# Fitting a minibinder to autophagy-related protein 101

How does a helical binder grip a surface where greasy side chains lie among charges and backbone groups? It must cover the hydrocarbon without stranding polar atoms that would otherwise bond to water. Here an 86-residue minibinder faces that problem on autophagy-related protein 101 from Xylariales.

Target sequence: MAEPRSLSIPQEAANALSTLTEALRSATYKPLLDYEICLEEDIIQNVIPVVNLLPPPAGDVSYPEVRVNVVHFNKPASIPVPPELIAIIVPVHIATGGAKIAGHALEAESYWEITKEEQVEPDFYALLVLFQKP

Starting binder: NKPFRNAEELREAIEELIEELEEIIEEQRRSGERVGLTEEQADYYHEEMKDIAEELKEVKAGEEELRRLERLFRKLTGLALEAASV

Folding the sequences together gives this model.
């Protein structure tokens, strides 16, 4: 049984992300499933460098493809993780103290690795990074 | 609002998600060097979505089909996650 993993965000990535927080909070989001996604090209292009600062899920594995969503979890949601992917959830802004990933309260400068469908509780903004398994 | 309480609600959710996914695929279909889905990626997700829509037409009414509908929904939610990413 795979368990979600909590990881500490590297300082360089945290610094880069902190410069984007207000832009991510004020962006335009479109509903999809039980959450909202940001499709603004400028926002996504500014997020990609932050994603490149994150360590890959398994340190000695080469991942053929990495993609990112910018997401607002504004209500309880289920995050579908296809079996060919590993998902990394990087909280950007925690709007309420009840926010959770897989039953775990969110903390600043932590992010989560998940490999199967997991539940989240609102309200937070995040990067959802998808690693294609080799 | 979730989880779904019966097969009829789940079928409606699948149909609605298909419509939303179609819109996202086309909005993300890029021209040139813009951020978004390549033409090949957009075509791939569109064809996968069509396969799900065709399978949905084969699913009969009734609660006995609930597990089949749940499988289609999960496949579709996975496709939506991928199609929305860059």
């Amino acid at each position: 049984m795979a368990e979600p993993r909590s990881l500490s965000i590297p300082q360089e990535a945290a610094n880069a992300l902190s410069t984007l927080t207000e832009a991510l909070r004020s962006a335009t989001y479109k509903p999809l499933l039980d959450y909202e996604i940001c499709l603004e090209e400028d926002i996504i292009q500014n997020v990609i460098p932050v994603v490149n600062l994150l360590p890959p899920p398994a340190g000695d594995v080469s991942y053929p493809e990495v993609r990112v969503n910018v997401v607002h979890f504004n209500k309880p949601a289920s995050i579908p993780v296809p079996p060919e992917l590993i998902a990394i959830i990087v909280p950007v802004h925690i709007a309420t103290g009840g926010a959770k990933i897989a039953g775990h309260a969110l903390e600043a400068e932590s992010y989560w690795e998940i490999t199967k469908e997991e539940q989240v509780e609102p309200d937070f903004y995040a990067l959802l990074v998808l690693f294609q398994k080799p | 609002n979730k989880p779904f309480r019966n097969a009829e609600e789940l079928r409606e959710a699948i149909e609605e998600l298909i419509e939303e996914l179609e819109e996202i695929i086309e909005e993300q279909r890029r021209s040139g060097e813009r951020v978004g889905l390549t033409e090949e990626q957009a075509d791939y997700y569109h064809e996968e979505m069509k396969d799900i829509a065709e399978e949905l037409k084969e699913v009969k009414a009734g609660e006995e089909e609930l597990r089949r509908l749940e499988r289609l929904f999960r496949k579709l939610t996975g496709l939506a996650l991928e199609a929305a990413s860059v």

Every structure and every shift in binding below comes from computation, not experiment. Changes are always in the binder, and each variant is compared with the baseline, the best design so far.

## 1. Positions 33 and 75

How do E33->L and K75->Y affect the favourability of binding? It is predicted to go up, and both enter the baseline. Loop residue 33, previously without a steady contact, now packs against target E41; removing an acid near another acid may help. Position 75 makes no steady contact before or after, though its contribution cannot be separated.

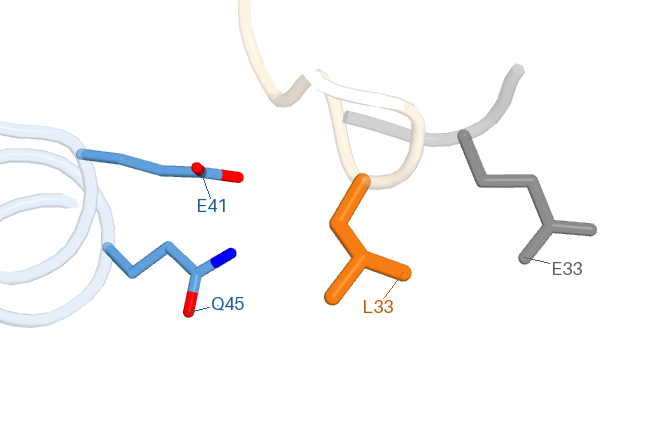
E33->L near target E41 and Q45, with the old side chain gray, the new one orange and target residues blue. Only one of the repeated predictions is pictured each time, with dashes for its possible hydrogen bonds; the text follows the consensus of the predictions, so the two can differ.

## 2. Positions 35 and 85

Is a colleague right that V35->R with S85->D binds more poorly? Yes, far more poorly in the prediction, with no reliable placement. In the baseline, V35 rests on target I44, Q45 and I48, while S85 hydrogen-bonds to target R67 and N69. Charged replacements may suit neither setting.

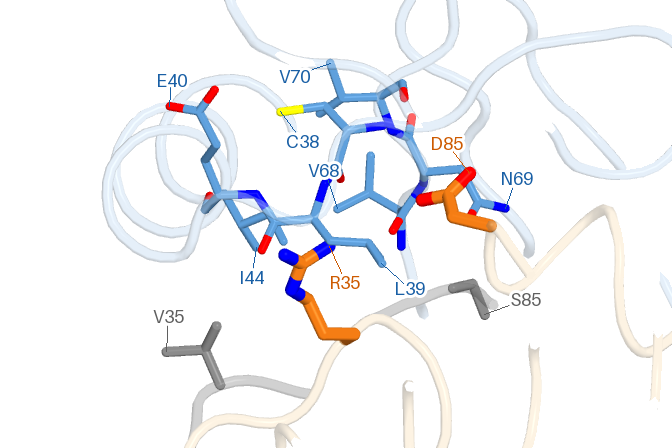
V35->R and S85->D overlaid on the baseline pose, near target I44, V68 and N69.

## 3. Positions 23 and 33

Should you prioritize E23->I with L33->F? No, predicted binding falls sharply and the pose becomes uncertain. Isoleucine cannot keep E23's salt bridge to target K30, and phenylalanine may be too bulky where leucine meets target E41.

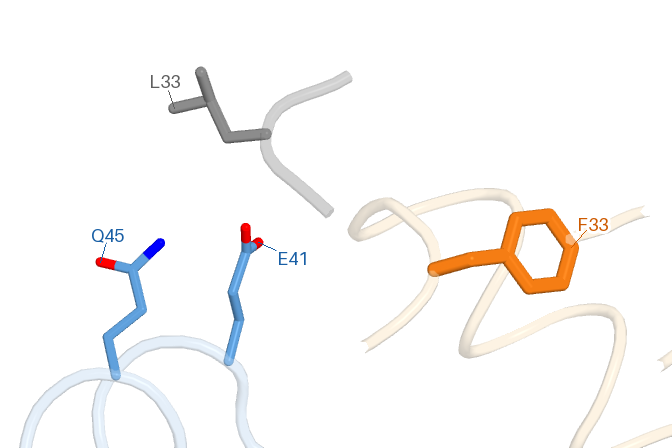
L33->F overlaid on the baseline pose, near target E41 and Q45.

## 4. Positions 35 and 81

What do V35->H and L81->P do to affinity? It is computed to drop steeply, leaving no trustworthy pose. L81 packs against target P80, L128 and L130, and its backbone bonds to target N69. Proline probably distorts this third helix, while histidine puts a polar ring at V35's largely greasy contact.

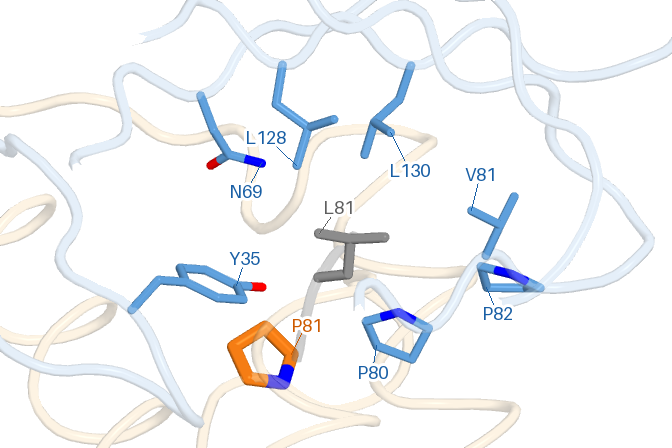
L81->P overlaid on the baseline pose, near target N69, P80, L128 and L130.

## 5. Positions 20 and 23

Does E20->L with E23->M weaken binding, as a colleague suspects? Yes, greatly, in a prediction that cannot settle on a placement. E20 only grazes target L32 and L33, so leucine might seem promising, but methionine gives up E23's pairing with target K30, which could outweigh any gain.

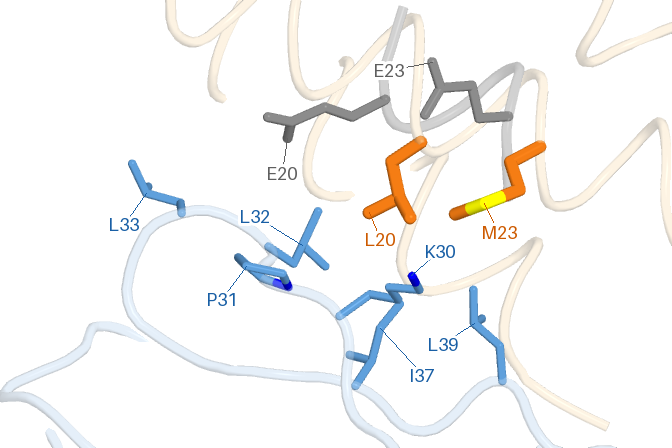
E20->L and E23->M near target K30, L32 and L33.

## 6. Positions 45 and 77

Is Y45->N with T77->L worth making? No, modelled binding is much weaker and the pose unreliable. Y45, in the second helix, packs and hydrogen-bonds against target R67, which asparagine may be too short to reach. Leucine also reshapes T77's contact with target L33 and P80.

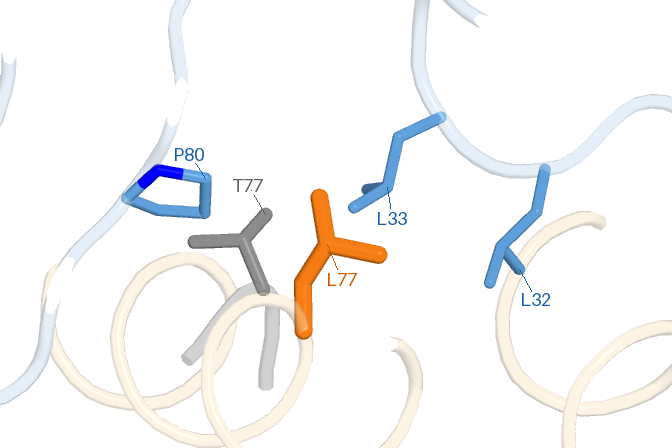
T77->L overlaid on the baseline pose, near target L32, L33 and P80.

## 7. Positions 33 and 45

How does binding respond to L33->E with Y45->F? It is predicted to weaken. Glutamate brings like charge close to target E41, and phenylalanine, lacking tyrosine's hydroxyl, loses steady contact with target R67. New contacts from binder E20 apparently fail to compensate.

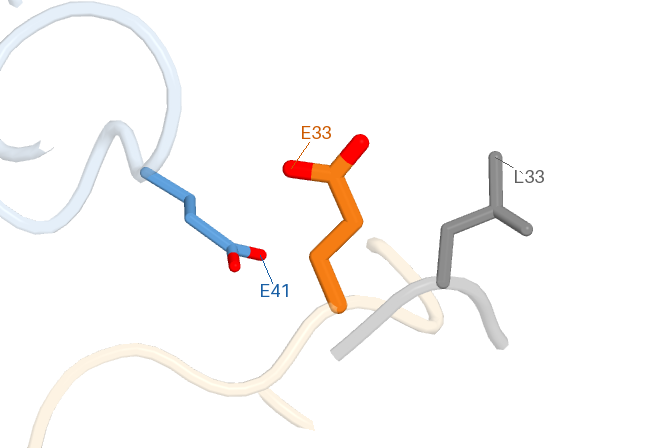
L33->E near target E41, with the old binder overlaid on the new pose.

## 8. Positions 33 and 35

Would you agree that L33->K with V35->A binds less well? The prediction does, by a wide margin, and offers no dependable pose. Lysine could in principle pair with target E41, but alanine offers less surface than valine to target I44 and I48.

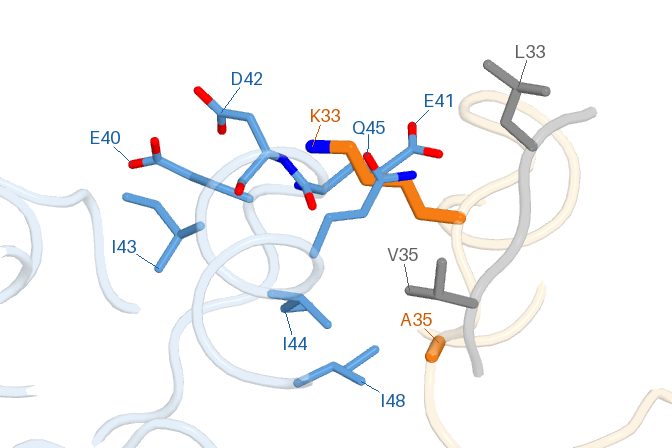
L33->K and V35->A overlaid on the baseline pose, near target E41, I44 and I48.

## 9. Positions 23 and 82

Does E23->S with E82->F deserve priority? No, expected binding plunges and the placement is doubtful. Replacing E82 removes an acid near target E84, but a large ring may crowd target P82 and L85. The salt bridge to target K30 is also sacrificed again.

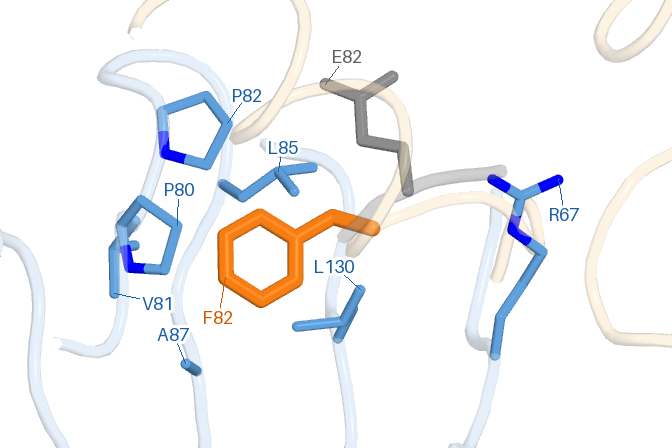
E82->F overlaid on the baseline pose, near target R67, P82 and L85.

## 10. Positions 2 and 24

Where do K2->S and I24->Y take affinity? Far down in the prediction, without a convincing pose. K2 only brushes target S78, whereas I24, in the first helix, nestles among target K30, L32, I37 and L39. An oversized tyrosine is the likelier cause.

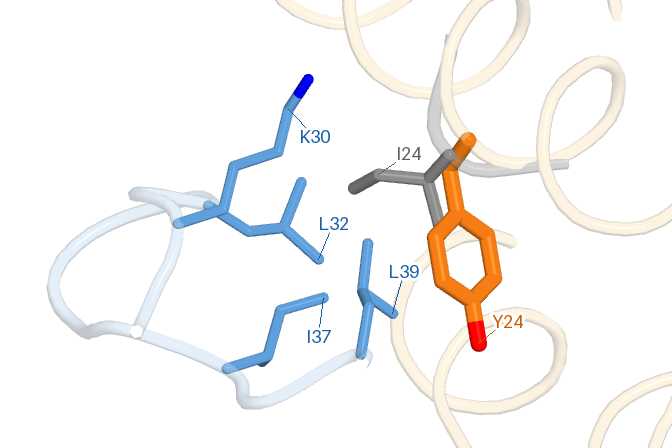
I24->Y overlaid on the baseline pose, near target K30, L32, I37 and L39.

## 11. Positions 24 and 27

A colleague expects I24->L with E27->K to bind more poorly; is that so? Yes, computed binding is far poorer and the pose unresolved. Leucine keeps isoleucine's size but branches differently, so shape may matter. Lysine reverses the charge of E27, which touches target L39, and might repel target K30.

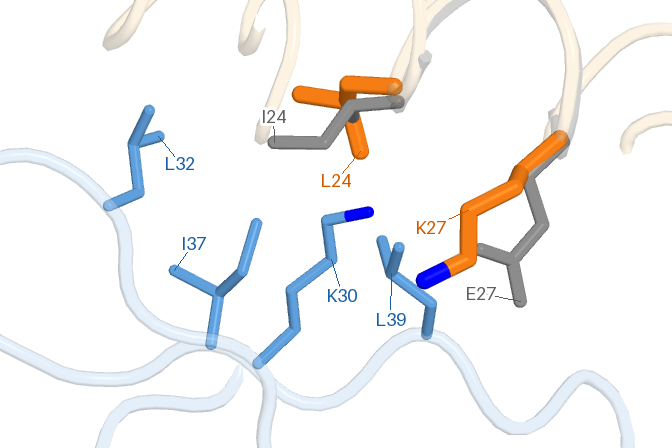
I24->L and E27->K overlaid on the baseline pose, near target K30, L32, I37 and L39.

## 12. Positions 33 and 84

Should L33->R with A84->G move up your queue? No, predicted binding falls heavily, with no secure placement. Arginine brings no evident rescue from facing target E41. A84 lightly touches target L32, I37 and N69, and glycine may loosen the helix end there.

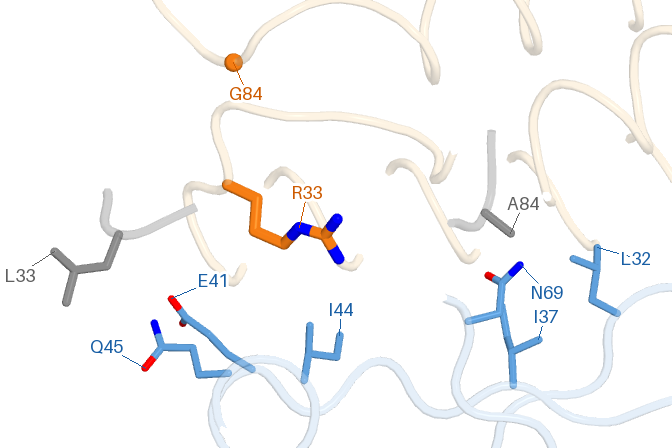
L33->R and A84->G overlaid on the baseline pose, near target L32, I37, E41 and N69.

## 13. Positions 41 and 83

Is binding more favourable with Q41->Y and A83->E? It is modelled as much less so, and the pose is unclear. Tyrosine may disrupt Q41's hydrogen bond to target E65. A83 scarcely reaches target R67, and an acid there does not guarantee a salt bridge.

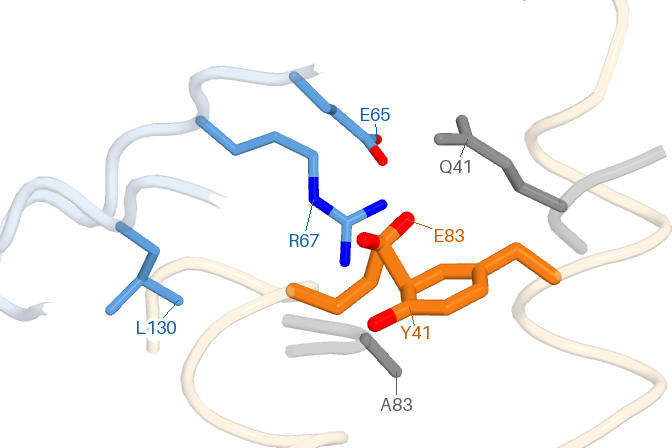
Q41->Y and A83->E overlaid on the baseline pose, near target E65 and R67.

## 14. Positions 42 and 78

Is a colleague right that A42->V with G78->A binds more poorly? No, it is predicted to bind far more strongly and becomes the baseline. Position 42, formerly without steady contact, now packs on target I37 and L39. Alanine settles against target P80 and P82, which glycine hardly reached. These small additions plausibly fill gaps.

The whole pose also shifts. Binder Q28 bonds to target R67 and binder R29 pairs with target E65, while binder E23 and I24 leave target K30. Earlier contacts therefore need rechecking.

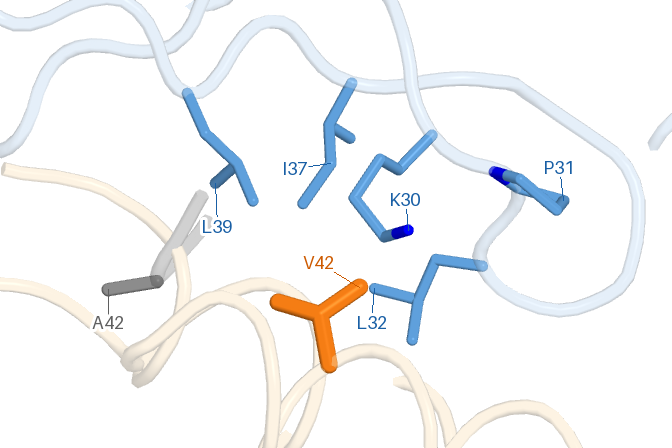
A42->V near target L32, I37 and L39, with the old binder overlaid on the new pose.

## 15. Positions 35 and 77

Would you prioritize V35->R with T77->I? No, predicted binding falls a long way. Isoleucine packs against target L33, Y35 and P80, which threonine only skims, while arginine finds no steady partner where valine grazes target R67. The pose moves again, losing the new bonds from binder Q28 and R29, which may explain the cost.

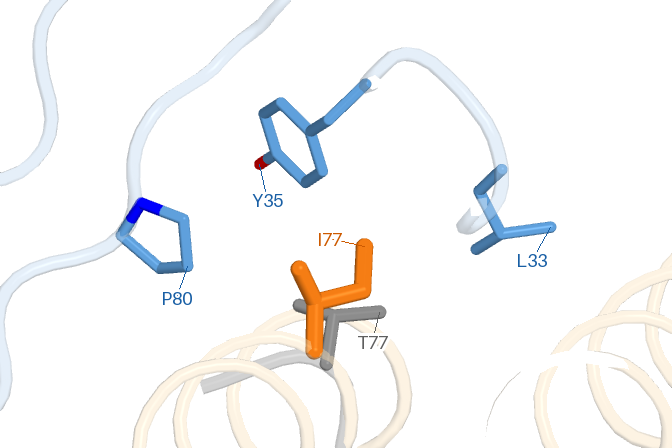
T77->I near target L33, Y35 and P80.

## 16. Positions 74 and 78

How do R74->I and A78->V affect affinity? It is computed to go down. Isoleucine trades a salt bridge with target E117 for a glancing touch on target P80. Valine keeps alanine's two proline contacts but adds no new partner, and binder E39 loses its pairing with target K30.

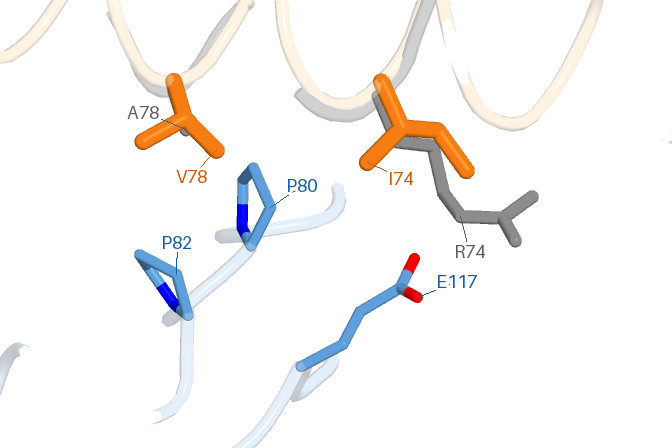
R74->I and A78->V near target P80, P82 and E117.

## 17. Positions 22 and 77

Does E22->K with T77->I bind more poorly, as a colleague thinks? No, predicted binding strengthens, and both changes are kept. Isoleucine again packs on target L33, Y35 and P80, while position 22 has no steady contact either way. Greasy packing probably helps, which casts suspicion on V35->R in variant 15, although no change is tested alone.

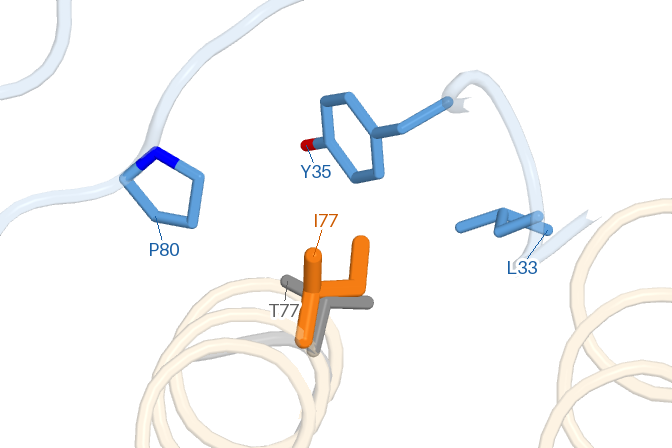
T77->I beside target L33, Y35 and P80.

## 18. Positions 43 and 46

Should you make D43->W with H46->I a priority? No, expected binding drops severely, with no credible pose. D43 forms a salt bridge with target K30, and H46 packs on target P31 and L32 while bonding to the backbone of target L33. Neither hydrophobic replacement can be expected to preserve those polar links.

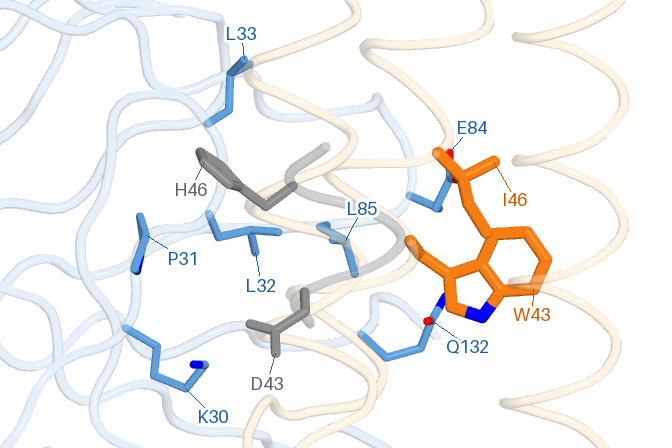
D43->W and H46->I overlaid on the baseline pose, near target K30, P31, L32 and L33.

## What this target asks of a binder

Variant 17 is the best overall, carrying E22->K, E33->L, A42->V, K75->Y, T77->I and G78->A. It is predicted to bind far better than the starting design, with a confidently modelled interface.

Final binder: NKPFRNAEELREAIEELIEELKEIIEEQRRSGLRVGLTEEQVDYYHEEMKDIAEELKEVKAGEEELRRLERLFRYLIALALEAASV

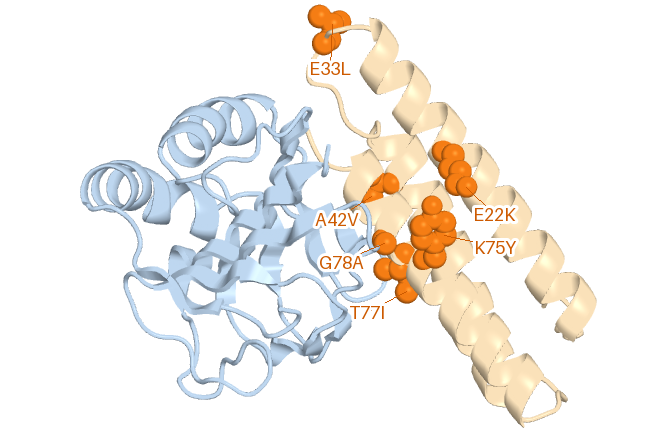
The final complex, with the target pale blue, the binder pale orange and side chains that differ from the start as orange spheres.

The predictions favor compact hydrophobic side chains on the greasy patches: binder V42 against target L32, I37 and L39, binder I77 against target L33, Y35 and P80, and binder A78 against target P80 and P82. Binder L81 adds packing on target Y35 and L128.

Around these, they favor matched polar partners: binder E39 and D43 for target K30, binder R29 for target E65, binder Q28 for target R67, binder R74 for target E117, and binder H46 for the backbone of target L33. Binder residues 81, 82, 85 and 86 make backbone hydrogen bonds along the target strand from R67 to N69.

The predictions discourage trading salt bridges for grease, forcing large rings into close contacts, putting proline or glycine near the binder's tail, and placing arginine at binder position 35. Because the changes come in pairs, each of these preferences remains an inference.